# Design review of a minibinder against a Chloroflexota oxidoreductase

The target was an NADPH-dependent oxidoreductase from Chloroflexota bacterium.

Target sequence: MLNEYPTVVGVCGNPHAGSRTLHVVDTAAQVIAAAAGGRQSSSIDLVELGGDLFRAGAASVTSALEQVMQADILVVGSPVYKASYTGVLKAFCDHIAAGQLSGKLAVPLMMGGSLQHFLALDVHLRPLLVELGATCLTPGLYVVETELEQLDAQLATYVTTVRAAFARA

Starting binder: MKVLYSMERGGLKAKQIEFDDGERWIDFFRPDGSIAMIKLSKFLERVKEFSEEEREFLREFYREFRRLYPNDPDLRNN

Here is the predicted structure of the unmutated complex.
Amino acid sequence: MLNEYPTVVGVCGNPHAGSRTLHVVDTAAQVIAAAAGGRQSSSIDLVELGGDLFRAGAASVTSALEQVMQADILVVGSPVYKASYTGVLKAFCDHIAAGQLSGKLAVPLMMGGSLQHFLALDVHLRPLLVELGATCLTPGLYVVETELEQLDAQLATYVTTVRAAFARA
Amino acid sequence: MKVLYSMERGGLKAKQIEFDDGERWIDFFRPDGSIAMIKLSKFLERVKEFSEEEREFLREFYREFRRLYPNDPDLRNN
Repeated sequence: MLNEYPTVVGVCGNPHAGSRTLHVVDTAAQVIAAAAGGRQSSSIDLVELGGDLFRAGAASVTSALEQVMQADILVVGSPVYKASYTGVLKAFCDHIAAGQLSGKLAVPLMMGGSLQHFLALDVHLRPLLVELGATCLTPGLYVVETELEQLDAQLATYVTTVRAAFARA
Repeated sequence: MKVLYSMERGGLKAKQIEFDDGERWIDFFRPDGSIAMIKLSKFLERVKEFSEEEREFLREFYREFRRLYPNDPDLRNN
């Protein structure tokens, strides 16, 4: 099912451009691409789409959607806002028809200030991606902001957990 | 964030990252697909964790960044 050389794309829903969430999403996508034997394409920083998210047919949104549709694996990340994902992420996802991500794997990723909201990943983000048609085969990544200096160790452990899952897909 | 500088040699790659608040990190990539993420302020402390070949690469990366950006405030005390 999974391409022998899958393309991995990160999608970041932080409303602040060039955020630490983007760095985490981009880094996770690179590590996952290596683990899957594929390549990473440029990550999408959704805040850069700005008001175009609310304009029919905007070229910037169409281009981002095409990048998503061409990917085999999506790493979809959001900071925790109000115990959930951000409005920016949802605004982008509203351009995707239910089931349109069929055939793609998605890795939900959330970044919060503490473990208090770790369930937001499985209660809110994962169900959104599944509604859009993606298969969320692996555990998601919950990243605590104050532990970013240990992110490389966290990703190494995560890859060990998911490598076999990508081999079976 | 932006990538200020990158260097690649023999399957080793490093990127100098800067965030909007000015904080800087080095992302270091190995041929096996693993990554190390190093706060620039902790570079000298963290570089000891790596093999001699990796340390030589990272020290060269750091020196080249300093040479290219000699007036950078994060580098004036190193």

Every verdict on binding, like every structure, came from a prediction of the interface and not from a measurement.

## The binder's second and third strands

The first step, F19Y on the binder's second strand, was predicted to impair binding. F19 had rested against target R20 and H23, whereas the tyrosine variant could not be placed reliably. The site may have had little room for an added hydroxyl, and phenylalanine was retained.

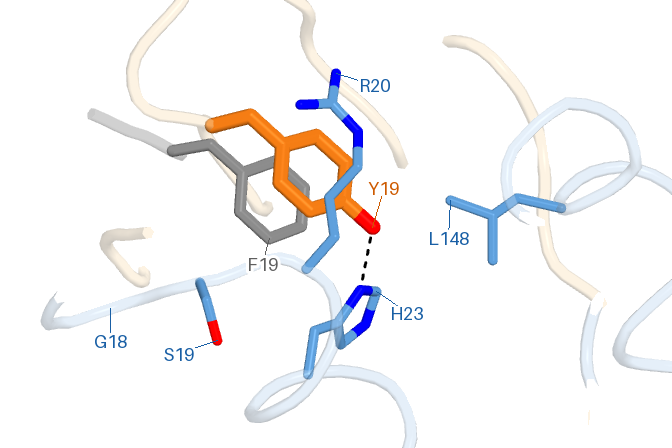
F19Y beside target R20, H23 and L148, with the old side chain in gray, the new one in orange and target residues in blue. Each close-up shows one of several predicted models, with close polar atoms joined by dashes; some don't hold up in repeat predictions, and the text doesn't count them.

D27Q and F29K, made together on the third strand, were predicted to destabilize the complex greatly and were dropped. Binder D27 had hydrogen-bonded to target H23, and binder F29 had lain against target Q30. The variant gave no dependable binding geometry. Lengthening the hydrogen-bond partner or trading a ring for a flexible cation could each have been responsible.

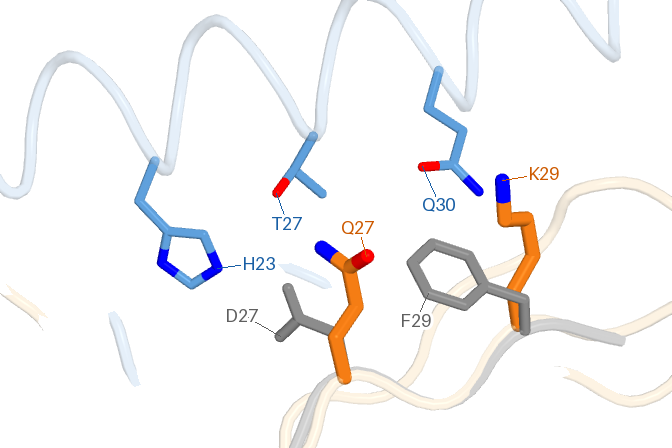
D27Q and F29K laid onto the earlier design's pose, with target H23, T27 and Q30.

With K15M on the second strand, predicted affinity was lower, so the starting design stood. Binder K15 had only grazed target Q30, and the variant's position on the target was uncertain. So marginal a contact did not explain the loss.

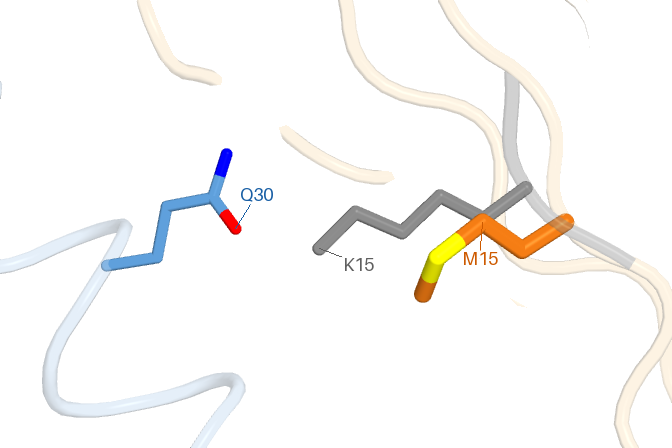
K15M with target Q30.

## The fourth strand and target L151 and D152

M37I was predicted to stabilize the complex and gave a new best design so far. The methionine had touched target H23, T27, L151 and D152. Isoleucine kept the contacts with L151 and D152, including the hydrogen bond from its backbone to D152. Since its reach was shorter, the benefit may have come from a stiffer, beta-branched side chain that suits a strand.

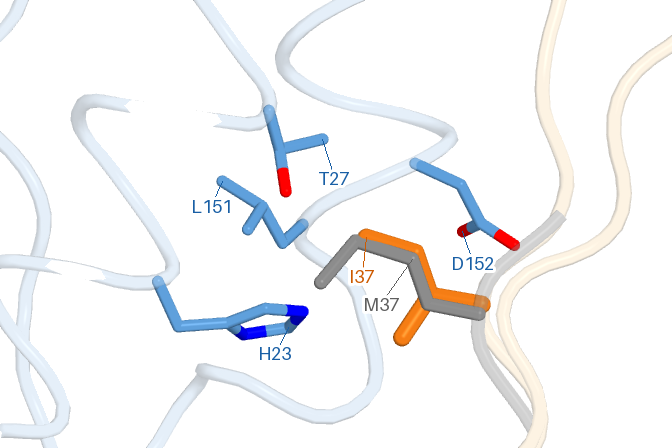
M37I among target H23, T27, L151 and D152.

## Around target R20, and the binder's first helix

Predicted affinity fell sharply with F19K, which was discarded. The contacts of the phenyl ring with target R20 and H23 gave way to an uncertain binding arrangement. Lysine probably suited the site poorly because it removed a flat nonpolar surface and brought positive charge toward an arginine.

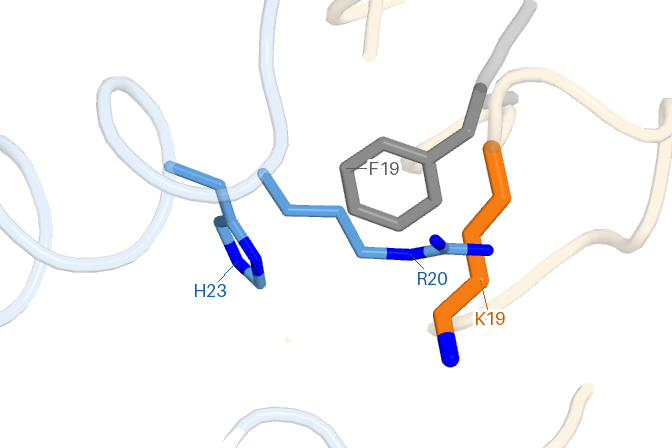
F19K beside target R20 and H23.

The pair L40K and S41K, in the binder's first helix, was computed to be unfavorable and was not kept. Neither position made a consistent target contact before or after. Elsewhere, binder W25 left target E149 and met target H23, while binder I35 gained target D152. The effect may have been indirect, through altered packing of the helix within the binder.

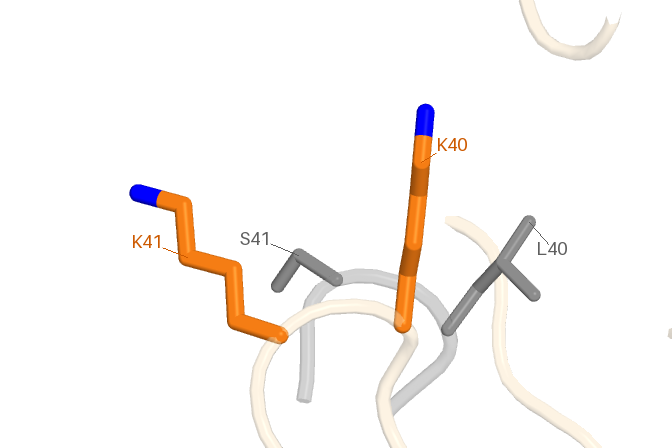
L40K and S41K, with no target residue near enough to be drawn.

Combining I17L on the second strand with E23S on the third lowered predicted affinity, and neither was carried forward. Leucine settled against target H23, which isoleucine had only brushed. Serine reduced the salt bridge with target R20 to a hydrogen bond, and binder K39 lost its packing and salt bridge with target E149. The lost charge pairs plausibly outweighed the new contact, although the mutations were not tested separately.

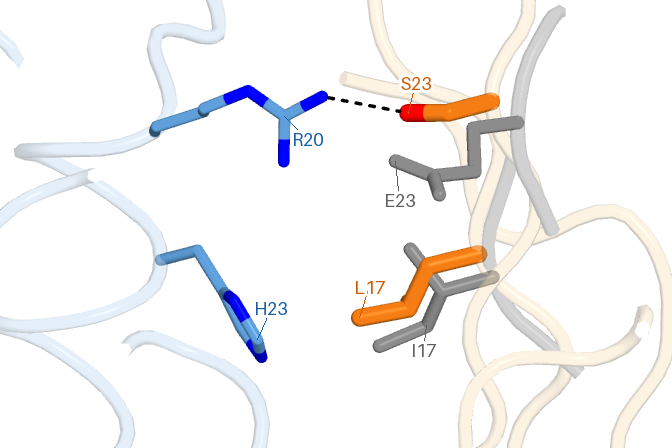
I17L and E23S with target R20 and H23.

## The edges of the site, at target G18 and V31

M1Y, at the binder's N-terminus, was predicted to improve binding greatly and joined M37I in the best design so far. Tyrosine preserved methionine's main-chain hydrogen bond with target G18 and its contacts with target L22 and H23. It also reached target D26, lying against it and forming a hydrogen bond. A ring tipped with a hydroxyl apparently suited this mix of nonpolar surface and carboxylate. Meanwhile, contact with target T27 passed from binder I35 to I37.

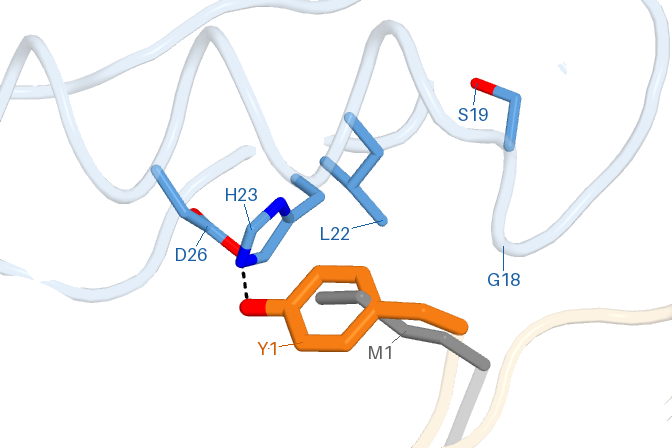
M1Y with target G18, L22, H23 and D26.

Predicted affinity increased with D20N and I35V, and both were carried forward. In a binder loop, D20 had scarcely met target A17 and G18, whereas asparagine hydrogen-bonded to the backbone of both. On the fourth strand, valine kept isoleucine's contact with target V31. An amide can donate hydrogen bonds that a carboxylate cannot, which offered a possible explanation, but the step did not isolate either mutation.

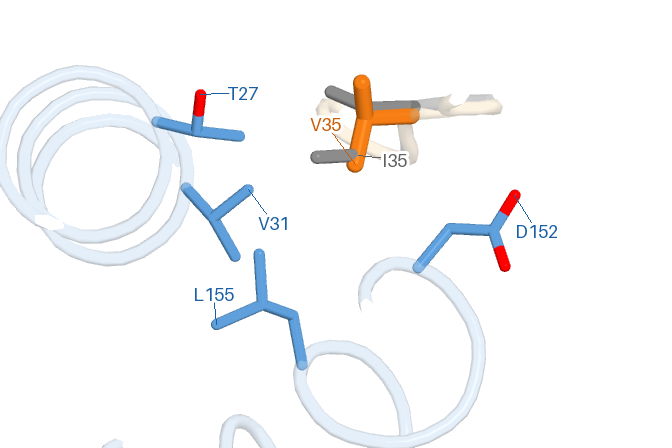
I35V among target T27, V31, D152 and L155.

Y1L together with G33D was computed to be strongly unfavorable and was set aside. Leucine held the backbone bond to target G18 and touched G18 and H23, but lost target L22 and D26. On the fourth strand, aspartate pressed against target A34, which glycine had hardly reached. Binder N20 also lost its bond to target G18, and binder I37 left target T27. The result was consistent with tyrosine's earlier benefit, though the new charge may have contributed.

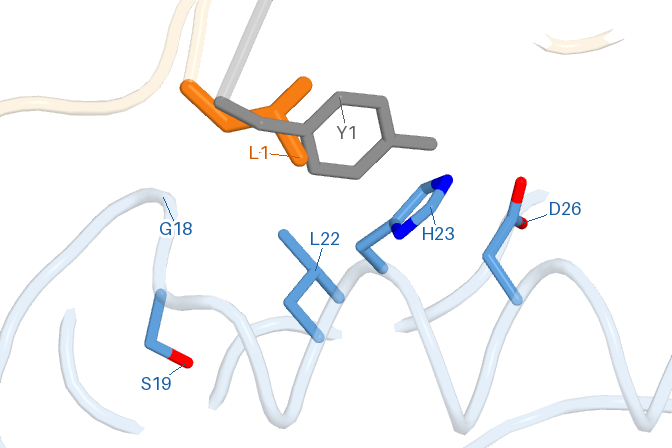
Y1L with target G18, L22, H23 and D26.

## The sheet along the target helix from R20 to A34

The step pairing F19L with F29V gave a much lower predicted affinity, so both phenylalanines stayed. Leucine still touched target R20 and H23, and valine still touched target Q30. However, binder I37 lost target T27 and L151, and binder K39 no longer lay against target E149. New contacts from binder V35 to target D152 and binder K42 to target E149 apparently did not compensate. The smaller side chains may have changed how the sheet sat.

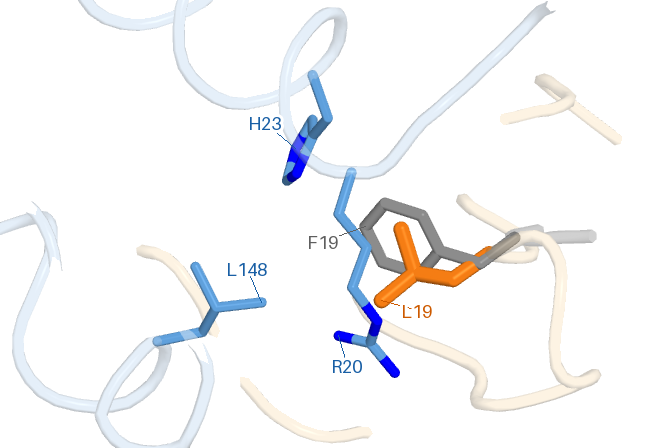
F19L, from the paired mutation, with target R20, H23 and L148.

I17N left predicted affinity essentially unchanged and was not adopted. Both side chains only skimmed target H23, which suggested that this binder position contributed little directly. The salt bridge from binder D21 to target R20 disappeared without an evident net cost.

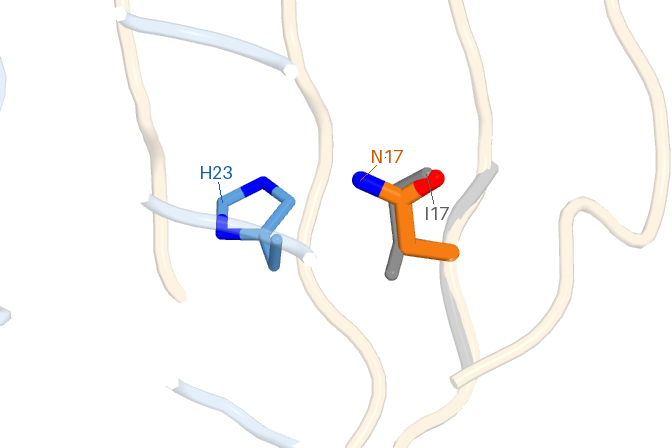
I17N beside target H23.

E23R and G33N together were predicted to impair binding severely and were rejected. Arginine replaced the salt bridge to target R20 with a close approach of like charges, although it hydrogen-bonded to the backbone of target E145. Asparagine met target A34 and A35 and bonded to target R163. Binder K15 formed a salt bridge with target D26, and binder F19 and W25 gained target L148 and H23, respectively. Against that, binder Y1 lost its hold on target D26, and binder N20 its bond to target A17. Repulsion and the lost hydrogen bonds may have outweighed the additions, but each mutation's share remained unknown.

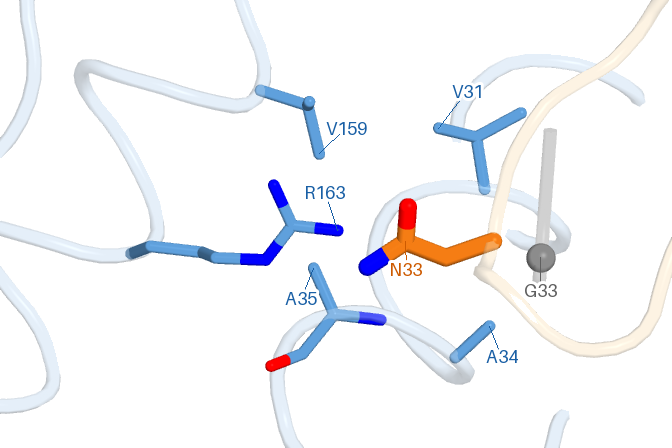
G33N with target V31, A34, A35 and R163.

On its own, F19L decreased predicted affinity and was not kept. Leucine retained target R20 and H23, and binder V35 gained target D152, but binder I37 lost target T27 and binder K39 lost its packing and salt bridge with target E149. An aliphatic side chain seemed an incomplete substitute for the ring. The penalty was smaller than with F29V included, implying that F29V had added harm in that pair.

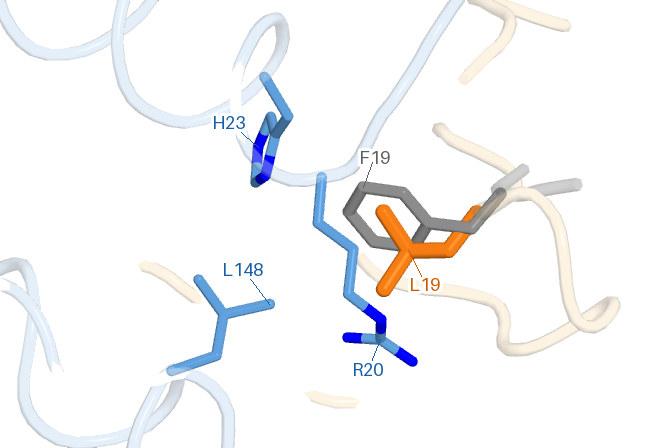
F19L as a single mutation, with target R20, H23 and L148.

F19N was predicted to destabilize the complex markedly, leaving the best design so far as it was. Asparagine lost target H23 and made only glancing contact with target R20. Again, binder V35 gained target D152 while binder I37 lost target T27. A small polar amide probably could not cover the surface that the ring had occupied.

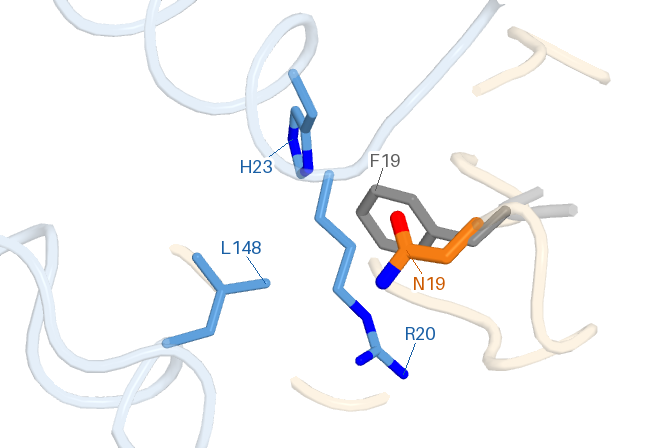
F19N with target R20, H23 and L148.

## The whole interface

The best design overall carried M1Y, D20N, I35V and M37I. Its predicted affinity was much higher than that of the starting binder, and its interface was modelled with confidence.

Final binder: YKVLYSMERGGLKAKQIEFNDGERWIDFFRPDGSVAIIKLSKFLERVKEFSEEEREFLREFYREFRRLYPNDPDLRNN

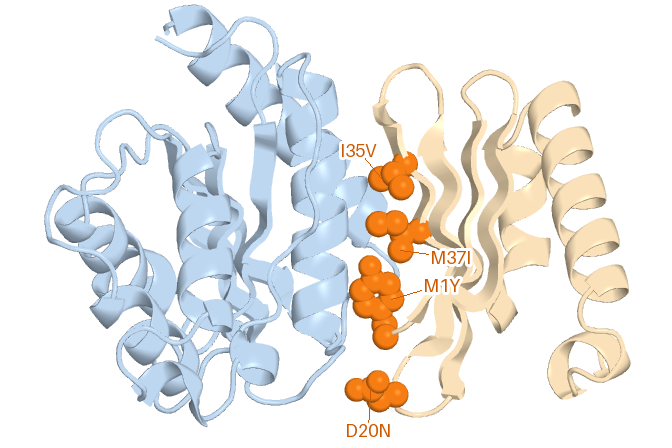
The final complex, with the target in pale blue, the binder in pale orange and the side chains that differ from the start as orange spheres.

The predictions favored aromatic binder residues along the target helix: tyrosine at position 1 to span target L22, H23 and D26, phenylalanine at 19 against target R20 and H23, and probably phenylalanine at 29 against target Q30. At binder position 37 they preferred isoleucine to methionine beside target L151 and D152. Binder N20, bonding to the target's A17 and G18 backbone, and binder V35, against target V31, were supported only as a pair.

The favored models also matched charges, with binder D21 and E23 facing target R20, binder K39 and K42 facing target E149, and binder R46 facing target D152. Binder D27 hydrogen-bonded to target H23, and binder W25 covered target L148 and E149, though none of these positions was mutated alone. The predictions argued against tyrosine, leucine and especially lysine or asparagine at binder position 19, and against methionine at 15. With less certainty, because the mutations came in pairs, they disfavored giving up the binder's acids at 23 and 27, replacing its G33, or placing lysines at 40 and 41.